The target is a ParA family protein from Enterobacteriaceae, one of a group of ATPases best known for partitioning DNA. Its binding site is the edge of a β-sheet, flanked by helices and loops. Every structure and change in binding described here comes from computational prediction, with no laboratory measurement behind it.

Target sequence: LVGQRMKSEQISLKESLMASSRVSVSDDSVDGVDRLIYNHCLNKKNLSDFFGKSRVTFTNILSYLEEKEVVGAPIYQNKNHLYTRWDVQKIMDALGYPKYRDHYFSRAIVTQNHKGGTGKSTTSVALAVAAALDLQLNARVLMIEWDPQGSIGSSMIQSVSEDDVFLTAIDAILGIYEENSEYKKYLDSGFSEEEIITNMPFSTHLPNLDVITAFPTDARFKDKYWQCSREERTSLLLRFKEVILPVLKQNYDLIIIDTPPEDSPLIWAADEAADGILVAVSPREYDYASTTDFMLTISERFKQSPSKGDNL

Starting design, a 70-residue minibinder: MDESKPKFHVIFIDAETGKAVRRVLDRPPTKEEIEEEFERFEDLINGDGEEIDLLSEVKEGDKFIIFLVL

In the starting model, the binder's third strand lies along the target's sheet. Binder residues Phe64, Ile66, Leu68 and Leu70 make backbone hydrogen bonds with target residues Asp275, Ile277, Val279 and Val281, while the binder's first helix rests against the target from Tyr288 to Leu296. Each variant is made from, and compared with, the working design, meaning the best one so far.

What does K59E/L70V do, reversing a charge in the loop before the binder's third strand and shortening its C-terminal side chain?

Result: Predicted binding is about the same, and neither mutation is kept. Lys59 only grazes target Phe105 and Arg107, whereas Glu59 makes a backbone hydrogen bond to Arg107. Val70 trades leucine's packing against target Ala280 and Val281 for Ser282, but retains the backbone pairing with Val281, which needs no particular side chain.

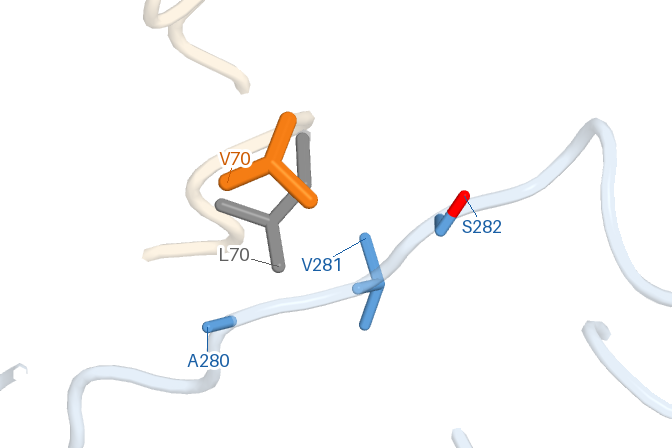
Binder mutation L70V beside target Ala280, Val281 and Ser282, with the old side chain gray, the new one orange and target residues blue. The close-ups each come from a single predicted structure, whose polar contacts are dashed; a bond that most other predictions lack is treated as absent in the text.

How about K59F/I66W, which puts aromatic rings in that loop and in the third strand?

Result: The modelled interaction gets far weaker, and the variant is dropped. Ile66 pairs with the backbone of target Ile277 and Val279 and rests against Leu278, but the variant cannot be placed reliably, so its contacts are unknown. A bulky tryptophan may crowd the strand pairing, although phenylalanine at the lightly engaged position 59 could also contribute.

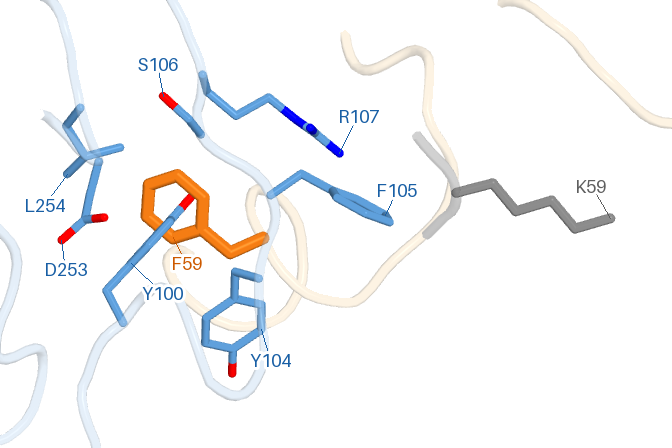
Binder mutation K59F, laid onto the earlier design's pose, near target Tyr104, Phe105 and Arg107.

What follows from K31A/I65L, which trims a lysine in the binder's first helix and moves a side-chain branch in its third strand?

Result: This pair is predicted to improve binding, and it becomes the working design. Ala31 touches target Met295 as well as Leu296, the lysine's partner. Where Ile65 meets target Ser299 and Phe302, Leu65 lies against Ile277, Ile298 and Phe302, a more uniformly hydrophobic set. The binder shifts, its Glu35 gaining a hydrogen bond to target Thr292 and its Leu70 leaving target Ala280. Better nonpolar packing is a plausible cause, but neither mutation can be credited alone.

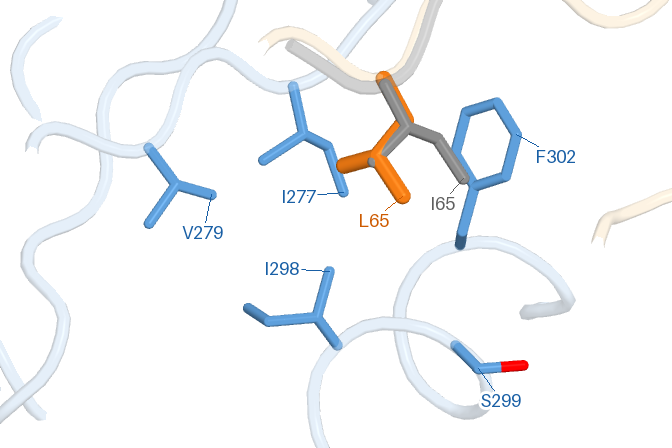
Binder mutation I65L among target Ile277, Ile298, Ser299 and Phe302.

Does P29N/I66V matter, replacing a rigid proline before the binder's first helix and shortening a third-strand side chain?

Result: The modelled interaction hardly changes, so the working design stands. Pro29 makes a backbone hydrogen bond to target Ser299 and touches Phe302; Asn29 has no lasting contact. Val66 preserves the strand pairing and the contact with target Leu278. Elsewhere, gains may offset losses: binder Phe64 picks up target Ile109, for example, while binder Phe38 loses target Tyr286.

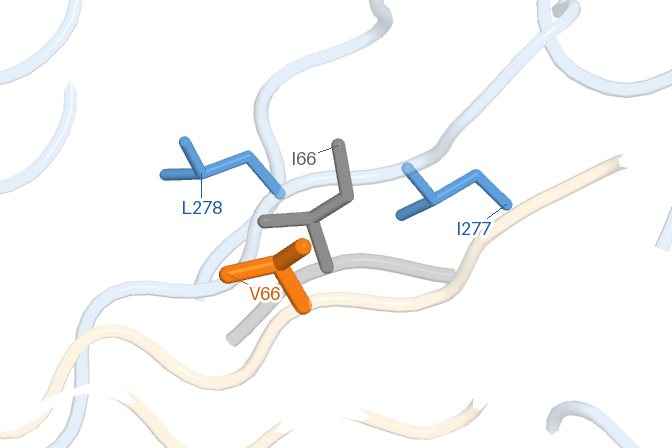
Binder mutation I66V beside target Ile277 and Leu278.

And if that valine comes with an aspartate in the loop before the third strand, as G61D/I66V?

Result: The variant is predicted to bind about as tightly and is not adopted. Asp61, like glycine, only brushes target Arg107, so the opposite charges yield no evident salt bridge, though binder Glu60 gains a backbone hydrogen bond to that arginine. Val66, β-branched and suited to a strand, again reproduces isoleucine's contacts.

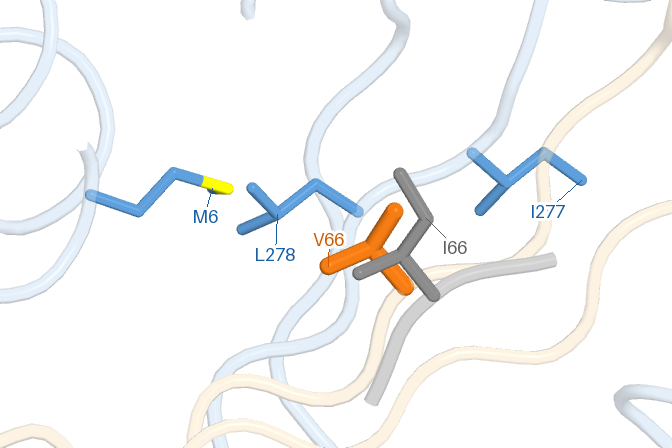
Binder mutation I66V with target Met6, Ile277 and Leu278.

What comes of F38L/L55F, which removes a ring from the binder's first helix and adds one to a loop?

Result: Predicted binding holds level, and both mutations are left behind. Phe38 lies against target Tyr286 and Tyr288, while Leu38 meets Tyr286 and Ser290. Phe55 gives up leucine's contact with target Tyr104 without finding a stable replacement. A new hydrogen bond from binder Glu42 to target Tyr286 may compensate.

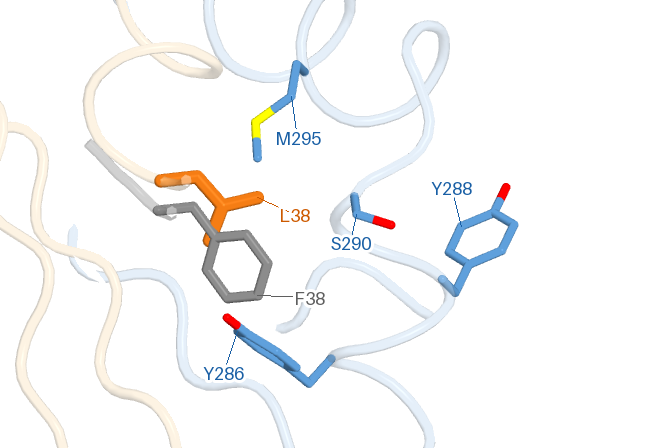
Binder mutation F38L near target Tyr286, Tyr288, Ser290 and Met295.

What if the same helix position gains a hydroxyl instead, through F38Y?

Result: There is no appreciable change in predicted binding, and Phe38 stays. Tyr38 retains target Tyr286 but loses Tyr288, and binder Glu35 loses its hydrogen bond to target Thr292. The hydroxyl finds no bonding partner on the target, and the lost contacts appear dispensable.

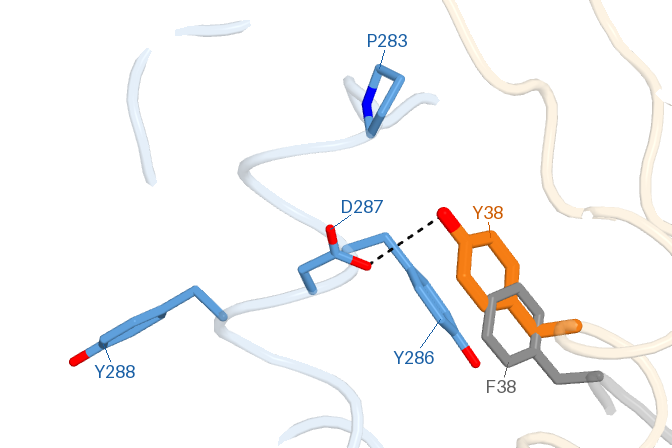
Binder mutation F38Y near target Pro283, Tyr286 and Tyr288.

How does that same substitution fare in the binder's third strand, as F64Y?

Result: It is predicted to impair binding and is rejected. Tyr64 still pairs with the backbone of target Asp275 and Ile277, but lacks phenylalanine's packing against Arg107. The neighboring binder loop adjusts: Lys59 loses its backbone hydrogen bond to Arg107, Val58 comes against that arginine, and Leu55 reaches target Tyr100. The hydroxyl may be hard to accommodate here, since a polar group is costly to bury without a partner.

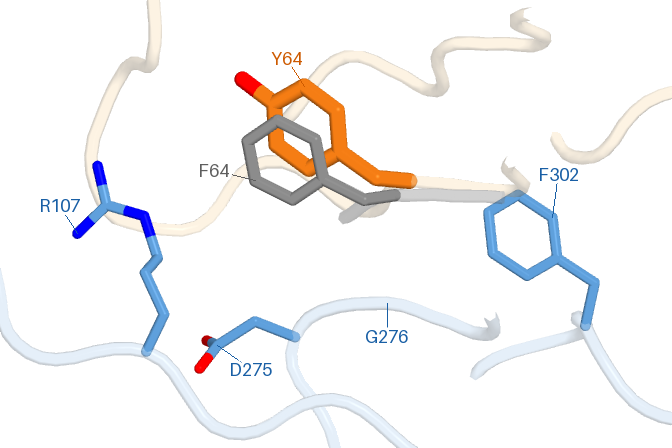
Binder mutation F64Y beside target Arg107, Asp275 and Gly276.

What about F64W/L70Q, with a larger ring at that position and a polar residue at the binder's C-terminus?

Result: The modelled interaction is about as strong as before, and the working design is unchanged. Trp64 keeps the backbone pairing and the contact with target Arg107, adding Ile109 and Gly276. Gln70 stays hydrogen-bonded to the backbone of target Val281 but loses leucine's packing there. The effects could cancel; still, the fit of tryptophan suggests that size alone is not tyrosine's problem.

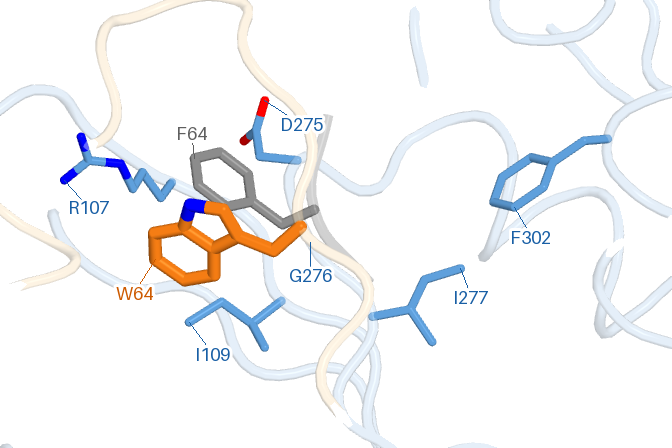
Binder mutation F64W with target Arg107, Ile109, Asp275 and Gly276.

What happens with F12Y, which adds a hydroxyl in the binder's first strand?

Result: The variant is predicted to bind more tightly, so F12Y joins K31A/I65L in the working design. Its own contacts do not explain why: Phe12 scarcely reaches target Tyr286, and Tyr12 has no consistent target contact. The binder does reposition. Its Leu55 gains target Tyr100, and its Leu55 and Val58 make backbone hydrogen bonds to target Arg107. Meanwhile, binder Lys59 and Phe64 let go of Arg107, and binder Glu35 of target Thr292. The benefit may come indirectly from this new seating.

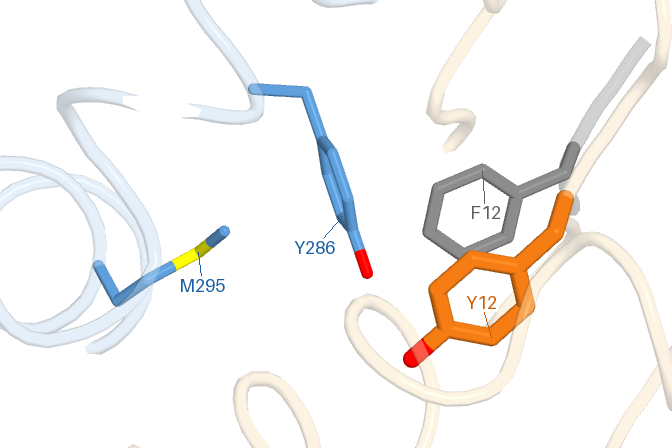
Binder mutation F12Y with target Tyr286 and Met295.

How does the binder respond to L55Q, which swaps a loop leucine for a polar residue of similar size?

Result: The modelled interaction gets weaker, and Leu55 is retained. Leucine nestles against target Tyr100 and Tyr104 and makes a backbone hydrogen bond to Arg107; glutamine sustains none of this. As the binder shifts, Arg107 passes from binder Val58 to Lys59 and Phe64, and Phe64 loses its packing against target Ile109 and Asp275. Phe55 also loses contact in F38L/L55F, without a penalty, so lost contact may not be the whole explanation. Hydrophobic character may matter, or this position may count for more in the current pose.

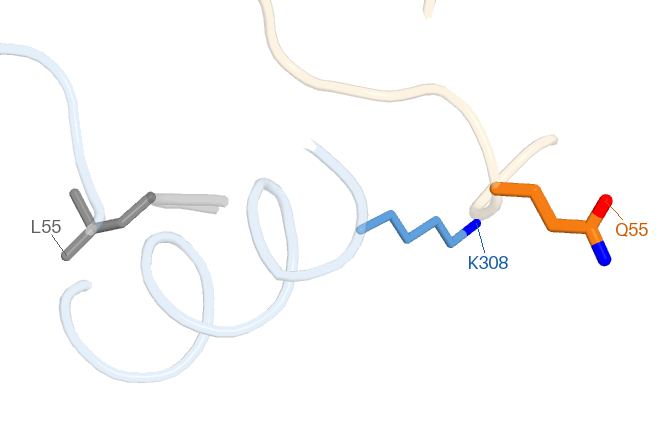
Binder mutation L55Q, with the old binder laid onto the new pose and target Lys308 drawn.

What is the effect of K63R/I66L, two conservative mutations in the binder's third strand?

Result: Predicted binding stays much the same, and the pair is set aside. The pose moves, and Arg63 keeps lysine's hydrogen bond to the backbone of target Ala274 while losing its packing against Asp275 and Phe302. Leu66 maintains both the strand pairing and the contact with target Leu278.

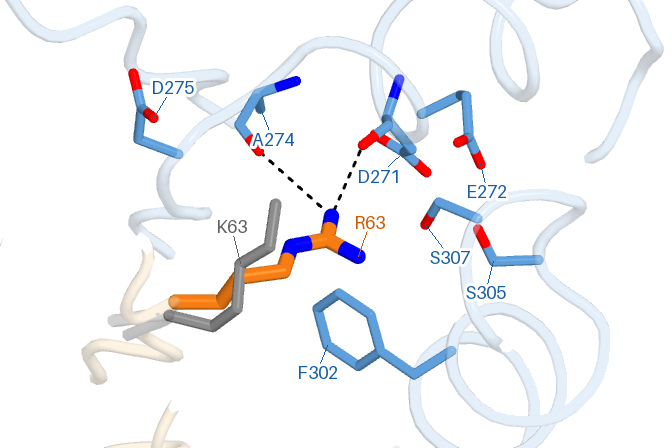
Binder mutation K63R near target Ala274, Asp275 and Phe302.

What does K63R do by itself?

Result: It leaves the modelled interaction essentially unchanged, so Lys63 remains. Arg63 keeps the bond to target Ala274 and the packing against Phe302, exchanges Asp275 for Gln304, and adds hydrogen bonds to Gln304 and the Phe302 backbone. Such extra bonds may bring little because they replace bonds to water.

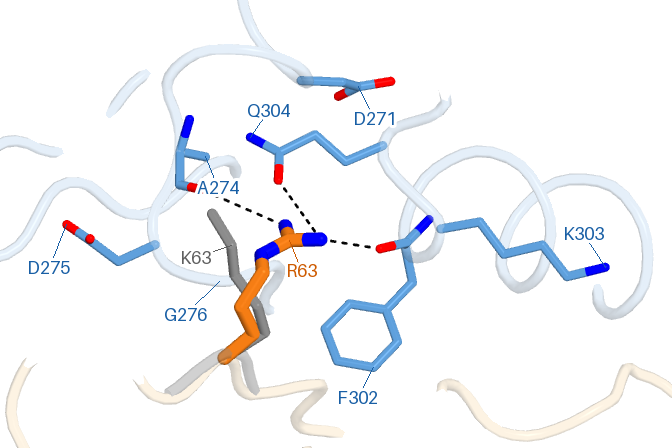
Binder mutation K63R with target Ala274, Asp275, Phe302 and Gln304.

And when that arginine is combined with the C-terminal glutamine, as K63R/L70Q?

Result: The variant is predicted to bind about equally well and is not carried forward. Arg63 bonds to the backbones of target Ala274 and Phe302, touching Phe302 but no longer Asp275. Gln70 again loses packing against target Val281 while keeping the backbone pairing, which suggests that the side chain here is secondary.

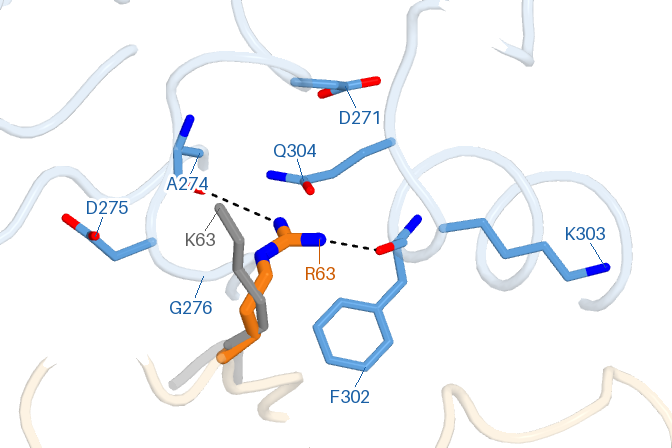
Binder mutation K63R beside target Ala274, Asp275 and Phe302.

How does I66L fare alone, moving a branch point in the binder's third strand?

Result: Predicted binding barely differs, and Ile66 stays. Leucine, like isoleucine, pairs with the backbone of target Ile277 and Val279 and leans on Leu278. The exact branching seems unimportant for an aliphatic residue of this size.

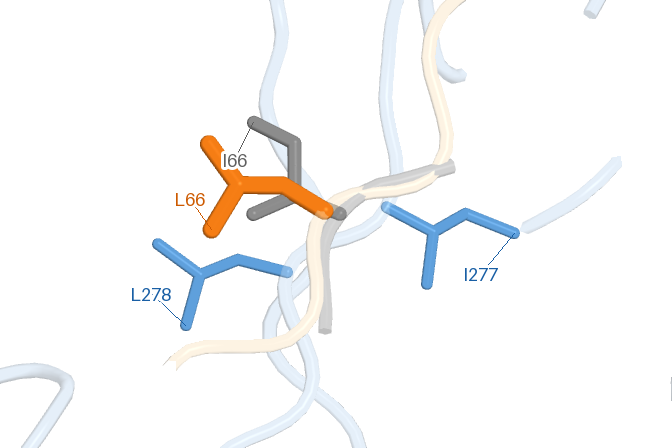
Binder mutation I66L beside target Ile277 and Leu278.

The best design overall carries F12Y/K31A/I65L. It has a confidently modelled interface and is predicted to bind far more tightly than the starting design.

Final sequence: MDESKPKFHVIYIDAETGKAVRRVLDRPPTAEEIEEEFERFEDLINGDGEEIDLLSEVKEGDKFLIFLVL

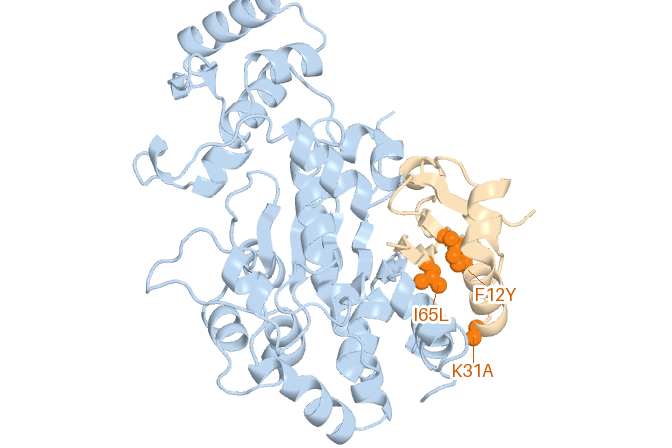
The whole final complex, with the target pale blue, the binder pale orange and the side chains changed by F12Y/K31A/I65L as orange spheres.

What, then, does this target want from a binder? The predictions favor a strand that extends its sheet, with binder positions 64, 66, 68 and 70 pairing along target Asp275 to Val281. Hydrophobic side chains support that pairing: binder Leu65 against target Ile277, Ile298 and Phe302, and binder Phe67 against target Val279 and Ile298. Leu65 is favored together with a small Ala31 beside target Leu296. The predictions also favor binder Leu55 against target Tyr100 and Tyr104, Phe64 beside target Ile109, and Tyr12, apparently for an indirect effect.

Binder position 66 accepts isoleucine, leucine or valine, and position 63 reaches the backbone of target Ala274 with either lysine or arginine. Position 38 meets target Tyr286 with an aromatic ring or leucine, and position 70 tolerates even glutamine. The changes to avoid, on these predictions, are glutamine at 55, tyrosine at 64 and, above all, the bulky combination K59F/I66W.